The site on this hemerythrin-like domain-containing protein from Myxococcota is a largely helical surface where leucines, prolines and aromatic rings lie beside polar and charged groups. A minibinder has to cover the greasy parts without stranding the polar ones away from water. All structures here, and the effect of every sequence change, are inferred by computation rather than measured.

Target: MEPTPQIPREDWAAHPNFPAQTLLLGSHENFRILARQVLDLASAHPERAERLFRRWMFAMGSHERYEESKLYPYLSRRWGVSMAPLEAGHEALAERKRAVLDAFERSHEQDRLDRALRDFGDTLRAHLDLEERTVIPLLLELSPDEFADYYALPIRTLLERMSASRSLS

Starting binder: VKPETREALRQLVRAQAKAHGEEVTDEEVEAIVENDLFNLRGFVRLFSPGAPSFQGALDETVRKQVAAMRAILAHV

Computed backbone of the complex, before any changes:
């Protein structure tokens, strides 16, 4: 019976497997930055904020599909842990995304748009923080063979995700 | 990033495609490299905020990521 890995964030950078986690962590930070950028644009440039947000929705959807189809099942099987809290986070994000899109369609209601964007950002940050604390320790403790098995993401899937994220640069 | 670091990232992308039996064009390799660099810039912002040079921190991060992934691919 193996214990579930519990590695606090301050210890991650010293772990020998940490460099393999940089793409995941970097993508999460880009999502956080984008949520802030959309909120900052919303009052003066709501059409630009909406275009940026809609491109984000596509990138986020691809990221979430990858997590639920591959990352979560692998780690749940390997470590015997439930990913239900993280999947619930994806459902909460879906609700917040719908509220933001609805608020953009009613652009004359600026307070509604601001609230929807703040709620989305709060929900996103809470989810990403929980996911990182849950998932990164599990990935760090995979053996090289286990990580090779997990990291067999096909190139076509990577290109799909890149299309979604290209608008952020 | 330095030219040799960018080339190392290209070669990693080609090695990953080969490991999955996938063909990739030069244009697709460059698109994947740019996407990876975009995400690695996010990582540097989060984990190297005090670095004396952003571009130096990015170069080091890419080199470490490539080395880690090469080690993983050796087990495929």
């Amino acid at each position: 019976m193996e214990p579930t890995p519990q590695i606090p964030r301050e210890d991650w950078a010293a772990h020998p497997n940490f460099p393999a986690q940089t793409l995941l962590l970097g993508s999460h930070e880009n999502f956080r930055i984008l949520a802030r950028q959309v909120l900052d644009l919303a009052s003066a440039h709501p059409e630009r904020a909406e275009r940026l947000f809609r491109r984000w929705m596509f990138a986020m959807g691809s990221h979430e599909r990858y997590e639920e189809s591959k990352l979560y099942p692998y780690l749940s099987r390997r470590w015997g842990v439930s990913m239900a809290p993280l999947e619930a986070g994806h459902e909460a994000l879906a609700e917040r995304k719908r509220a933001v899109l609805d608020a953009f369609e009613r652009s004359h209601e600026q307070d509604r748009l601001d609230r929807a964007l703040r709620d989305f950002g709060d929900t996103l940050r809470a989810h990403l923080d929980l996911e990182e604390r849950t998932v990164i320790p599990l990935l760090l403790e995979l053996s090289p063979d286990e990580f090779a098995d997990y990291y067999a993401l096909p190139i076509r899937t990577l290109l799909e995700r890149m299309s979604a994220s290209r608008s952020l640069s | 990033v330095k030219p040799e670091t960018r080339e190392a990232l290209r070669q990693l992308v080609r090695a990953q495609a080969k490991a999955h039996g996938e063909e990739v064009t030069d244009e697709e390799v460059e698109a994947i490299v740019e996407n990876d660099l975009f995400n690695l810039r996010g990582f540097v912002r989060l984990f190297s905020p005090g670095a004396p040079s952003f571009q130096g921190a990015l170069d080091e991060t890419v080199r470490k990521q490539v080395a880690a992934m090469r080690a993983i691919l050796a087990h495929v």

Substitutions are always in the binder, and each variant is compared with its parent, the best design so far.

## Variant 1

Asparagine 35 to glutamine with phenylalanine 38 to tyrosine is predicted to enhance affinity, and becomes the parent. Tyr38 keeps the packing and backbone hydrogen bond to target Asn30, while Gln35 gives up target Met162 and Ser165. Binder Asn39 gains contact with target Leu23, but these changes don't clearly explain the improvement.

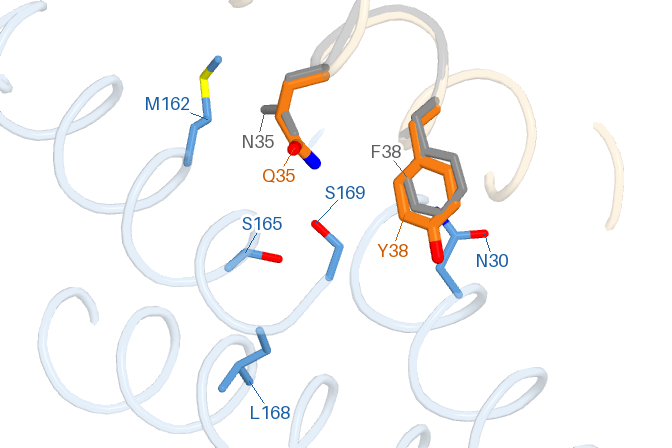
Phenylalanine 38 to tyrosine and asparagine 35 to glutamine near target Asn30, Met162 and Ser165, with old side chains gray, new ones orange and the target blue. Here and below, any dashes link polar atoms that lie close in one sampled model; the text goes by what most predictions agree on, which may be fewer bonds.

## Variant 2

Asparagine 39 to threonine, phenylalanine 47 to methionine and isoleucine 72 to leucine are predicted to hurt binding badly. Thr39 adds target Gly26, Met47 keeps target Phe18 but loses Leu25, and Leu72 trades target Ala148 for Pro144. With packing altered in three places, no single cause stands out.

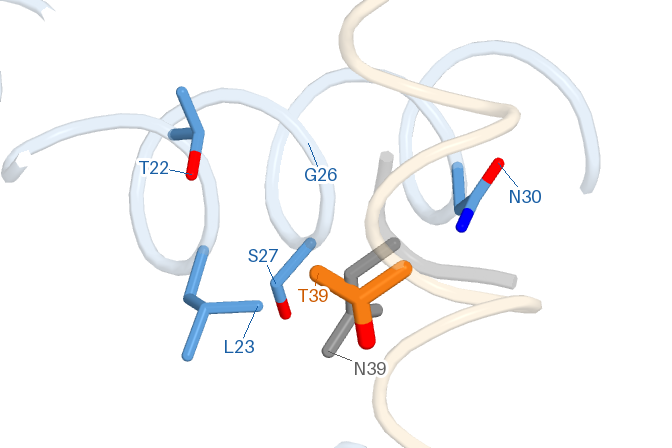
Asparagine 39 to threonine, with target Leu23, Gly26 and Ser27.

## Variant 3

The variant with glutamate 22 to isoleucine and valine 24 to histidine is a worse predicted binder than the parent. Both loop positions let go of target Ile155, which a new contact between binder Phe47 and target Arg9 apparently cannot offset.

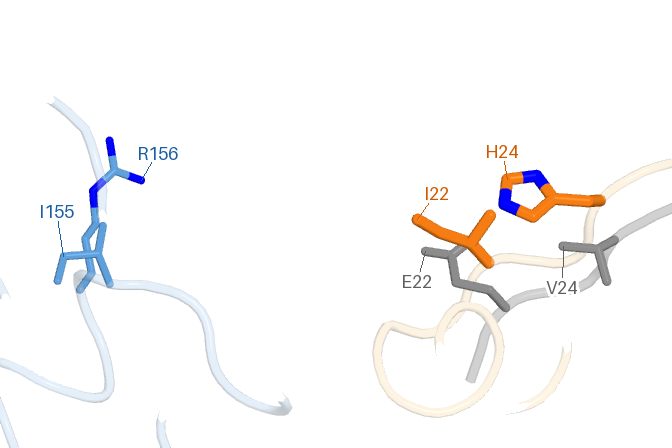
Glutamate 22 to isoleucine and valine 24 to histidine, with target Ile155 and Arg156.

## Variant 4

Leucine 40 to tyrosine with phenylalanine 43 to asparagine sharply reduces predicted affinity, leaving no reliable binding mode. In the parent these helix 2 residues together cover target Phe18, Thr22, Leu23 and Leu25. A small amide probably cannot replace the ring on that greasy patch, and tyrosine may crowd it.

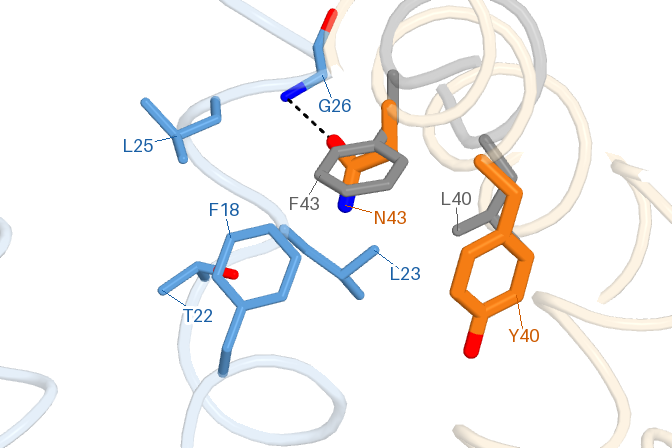
Phenylalanine 43 to asparagine and leucine 40 to tyrosine, with target Phe18, Thr22, Leu23 and Leu25.

## Variant 5

Modelled binding suffers greatly from aspartate 36 to valine, asparagine 39 to tryptophan and glycine 42 to histidine. The complex cannot be placed with confidence. The parent's Asp36 and Asn39 lie against target Leu23, and Gly42 skims target Gly26, Glu29 and Asn30, so there may be no room for two new rings.

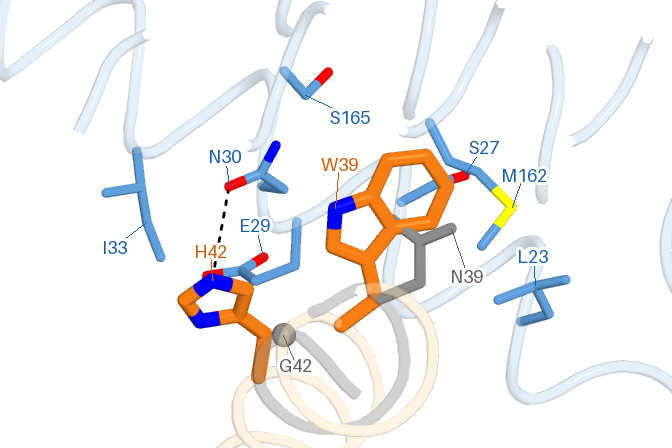
Asparagine 39 to tryptophan and glycine 42 to histidine, with target Leu23, Ser27 and Asn30.

## Variant 6

Alanine 15 to glutamate with asparagine 39 to leucine gives a far worse predicted binder. Position 15 stays off the interface, and Leu39 still meets target Leu23 and Ser27. Binder Leu40 loses target Thr22, while binder Arg45 gains a hydrogen bond to target Asn30. I suspect this partly polar spot prefers an amide, though Glu15 could act indirectly.

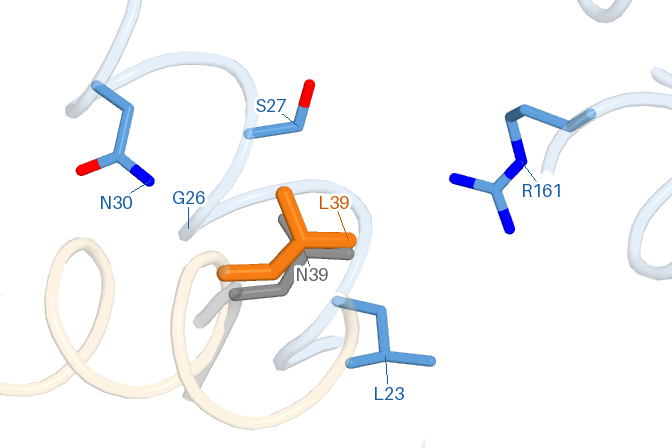
Asparagine 39 to leucine, with target Leu23, Ser27 and Asn30.

## Variant 7

Isoleucine 32 to valine, aspartate 36 to methionine and glutamine 65 to tyrosine are together neutral for predicted affinity. Val32 moves from target Met162 to Leu159, Met36 stays on target Leu23, and Tyr65 packs there too, where glutamine only grazed. Helix 1 gains contacts around target Ile155, but binder Met69 loses target Ala20.

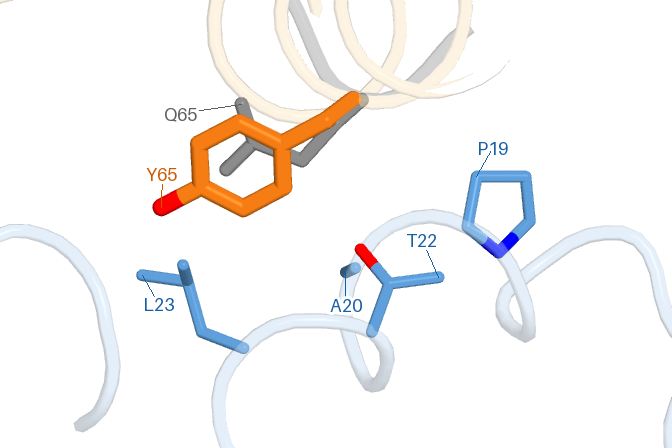
Glutamine 65 to tyrosine, with target Pro19, Thr22 and Leu23.

## Variant 8

Leucine 40 to isoleucine, glutamine 65 to tyrosine and valine 76 to arginine help computed binding, and all three pass into the new parent. Ile40 keeps target Thr22 and Leu23, Tyr65 now covers both, and Arg76 loosens the contact with target Ala148. Burying that patch under a ring is a plausible gain, but Tyr65 also appeared in the neutral variant 7, so it cannot take sole credit.

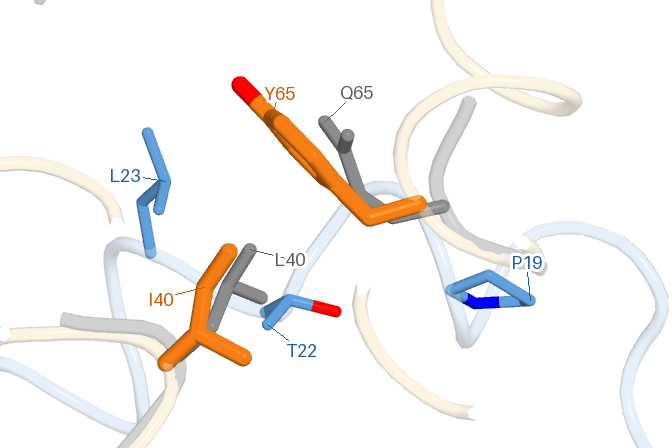
Glutamine 65 to tyrosine and leucine 40 to isoleucine, with target Pro19, Thr22 and Leu23.

## Variant 9

With glycine 42 to aspartate, phenylalanine 47 to tyrosine and arginine 76 to glutamate, the binder is expected to be much weaker than its parent. Tyr47 hydrogen-bonds to target Arg9, and Glu76 remains marginal. Asp42 hydrogen-bonds to target Asn30 but presses against Glu29, a like charge, and binder Tyr38 loses its backbone bond to Asn30. Crowding and repulsion may outweigh the new bonds.

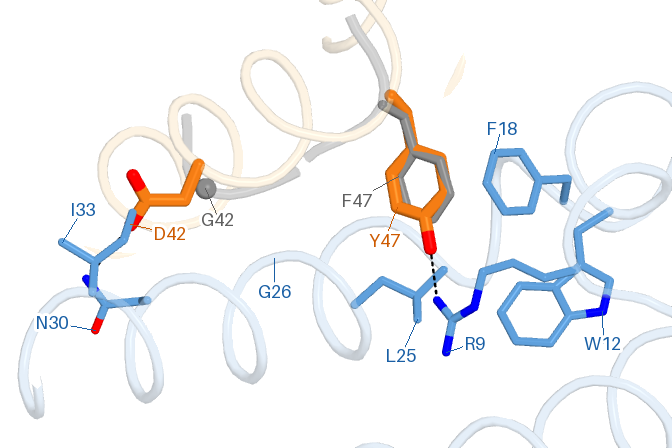
Phenylalanine 47 to tyrosine and glycine 42 to aspartate, with target Arg9, Phe18 and Asn30.

## Variant 10

Glutamate 22 to aspartate with isoleucine 32 to histidine leaves predicted affinity about level. In this parent neither position touches the target consistently, before or after substitution.

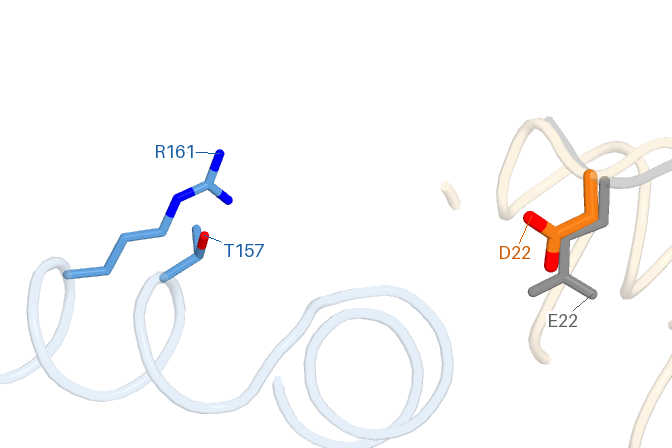
Glutamate 22 to aspartate, with target Thr157 and Arg161.

## Variant 11

Glutamate 22 to alanine, arginine 45 to valine and isoleucine 72 to tyrosine severely hurt modelled binding, and no dependable arrangement emerges. Glu22 had no stable contact and Arg45 only brushed the target, whereas Ile72 nestled against target Phe147, Ala148 and Tyr151. An oversized ring there is the likeliest cause.

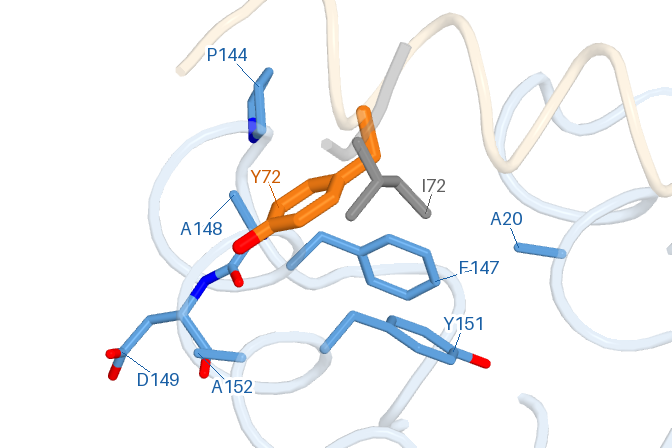
Isoleucine 72 to tyrosine, laid onto the parent's pose, with target Phe147, Ala148 and Tyr151.

## Variant 12

Histidine 20 to asparagine with aspartate 36 to glutamine makes about as good a predicted binder as the parent. Asn20 loses packing on target Ala152 and Pro154, and shifts its hydrogen bond from the backbone of Ala152 to that of Leu153. Gln36 keeps target Leu23, and the backbone of binder Glu23 bonds to target Arg156.

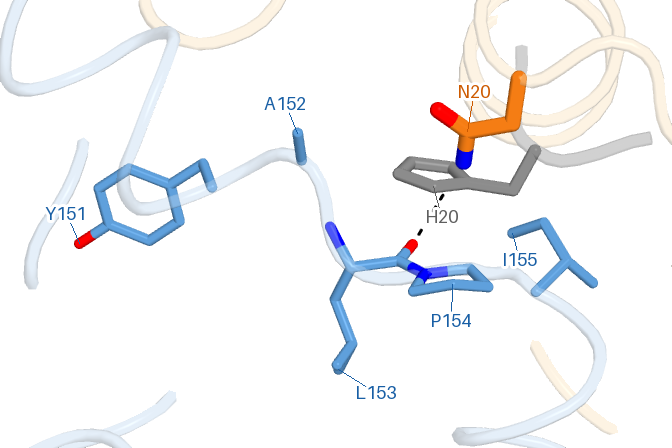
Histidine 20 to asparagine, with target Ala152, Leu153 and Pro154.

## Variant 13

Isoleucine 32 to asparagine, tyrosine 38 to threonine and methionine 69 to isoleucine come out affinity-neutral in the prediction. Position 32 remains out of contact, and Ile69 covers target Ala20 and Tyr151 as methionine did. Thr38 stops packing on target Asn30 but retains the backbone hydrogen bond, which needs no ring.

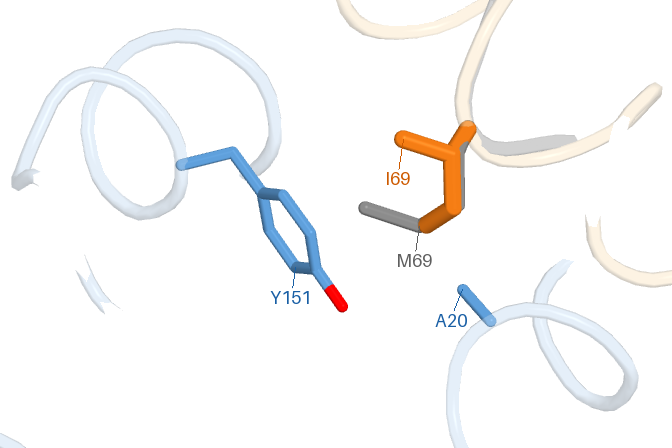
Methionine 69 to isoleucine, with target Ala20 and Tyr151.

## Variant 14

Glutamine 35 to glutamate with tyrosine 38 to lysine neither helps nor hurts computed binding. Glu35 picks up target Met162, and Lys38, like threonine, keeps only the backbone bond to target Asn30.

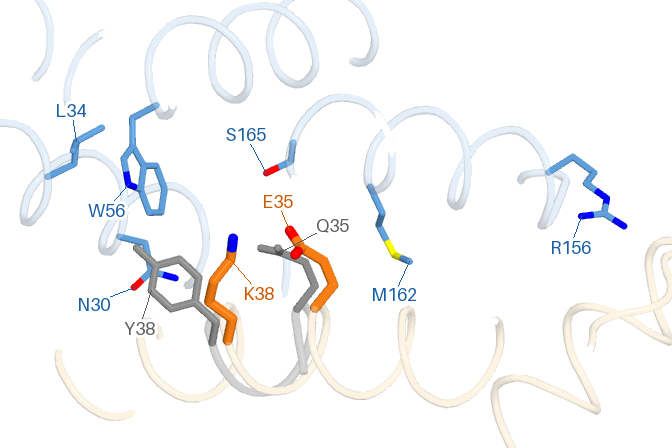
Tyrosine 38 to lysine and glutamine 35 to glutamate, with target Asn30 and Met162.

## Variant 15

The variant with histidine 20 to methionine, aspartate 36 to methionine and leucine 46 to glutamate roughly matches the parent in predicted binding. Met20 forgoes the hydrogen bond and packs on target Ala152 and Ile155, while Met36 keeps target Leu23. Glu46 forms a salt bridge with target Arg9 but sits near target Glu29, so attraction and repulsion may cancel.

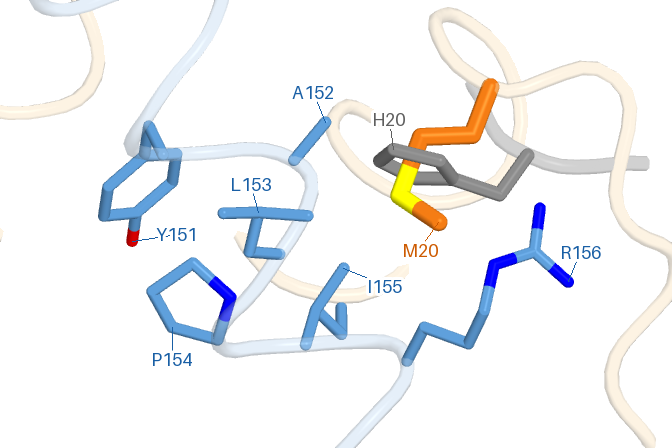
Histidine 20 to methionine, with target Ala152, Pro154 and Ile155.

## Variant 16

Glutamine 16 to lysine, phenylalanine 43 to tryptophan and alanine 68 to glycine greatly reduce expected affinity. Lys16 makes only glancing contact, Trp43 loses target Leu25, and Gly68 gives up close packing on target Pro19 and Ala20. Binder Lys64 and Ile72 also shed contacts, suggesting that helix 3 sits less snugly, perhaps through glycine's flexibility or tryptophan's bulk.

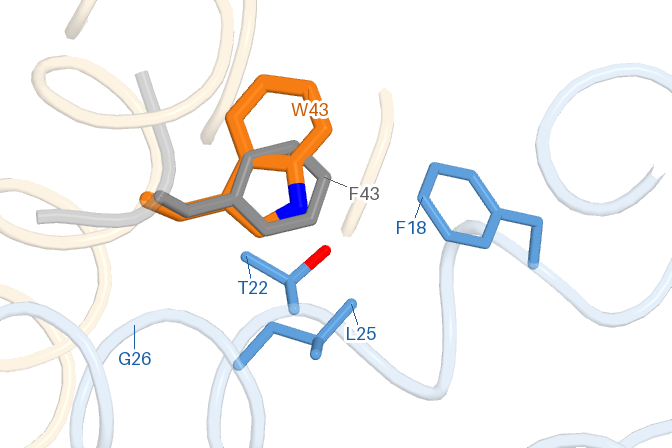
Phenylalanine 43 to tryptophan, with target Phe18, Thr22 and Leu25.

## Variant 17

Aspartate 36 to glutamate with phenylalanine 47 to tryptophan makes little difference to modelled binding. Glu36 stays on target Leu23. Trp47 keeps target Arg9 and Phe18 and exchanges Leu25 for Trp12 and Ala13, so a larger ring seems to find room here.

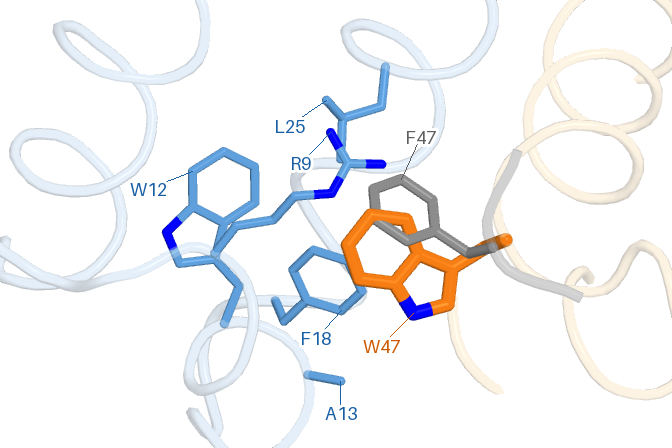
Phenylalanine 47 to tryptophan, with target Arg9, Trp12, Ala13 and Phe18.

## Variant 18

Histidine 20 to phenylalanine, tyrosine 38 to arginine and phenylalanine 47 to glutamate yield a weaker predicted binder. Phe20 retains only packing on target Ala152, Arg38 only the backbone bond to target Asn30, and Glu47 only target Phe18. Positions 20 and 38 tolerated other changes, so suspicion falls on the charge replacing a ring at 47.

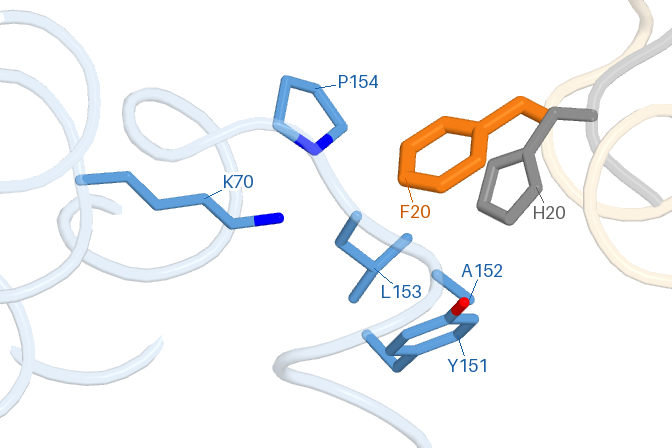
Histidine 20 to phenylalanine, with target Ala152, Leu153 and Pro154.

## What this target favors

The best design is variant 8, which carries Gln35, Tyr38, Ile40, Tyr65 and Arg76. It is predicted to bind far better than the start, with a confidently modelled interface.

Final binder: VKPETREALRQLVRAQAKAHGEEVTDEEVEAIVEQDLYNIRGFVRLFSPGAPSFQGALDETVRKYVAAMRAILAHR

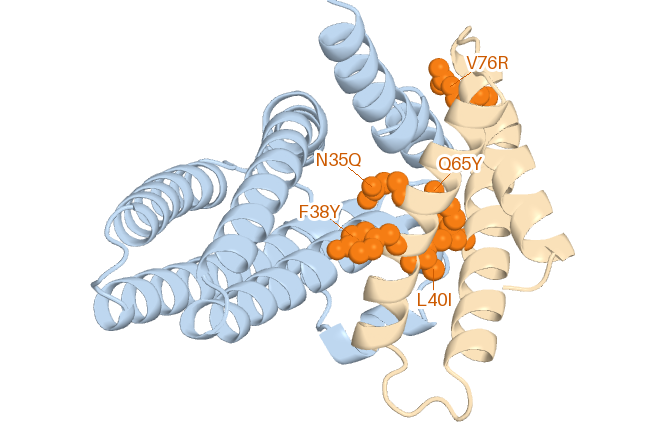
The final complex, with the target pale blue, the binder pale orange and side chains that differ from the start as orange spheres.

The predictions favor close hydrophobic packing from helices 2 and 3, although substitutions always came in groups and individual preferences remain inferences. Binder Phe43 and a phenylalanine or tryptophan at 47 cover the patch around target Phe18, while Ile40 and Tyr65 cover target Thr22 and Leu23. Ala68, methionine or isoleucine at 69, and Ile72 fit the surface running from target Pro19 and Ala20 to Phe147 and Tyr151, and binder His75 hydrogen-bonds to target Asp145.

Near target Asn30, the predictions favor keeping Asn39, Gly42 and the backbone hydrogen bond from position 38. Every variant replacing 39, 42, 43 or 72 fares far worse, whereas 20, 32, 36 and the side chain at 38 accept varied chemistry. They argue against bulk at 39, 42 and 72, acids at 42 and 47, and trading snug packing for extra polar contacts.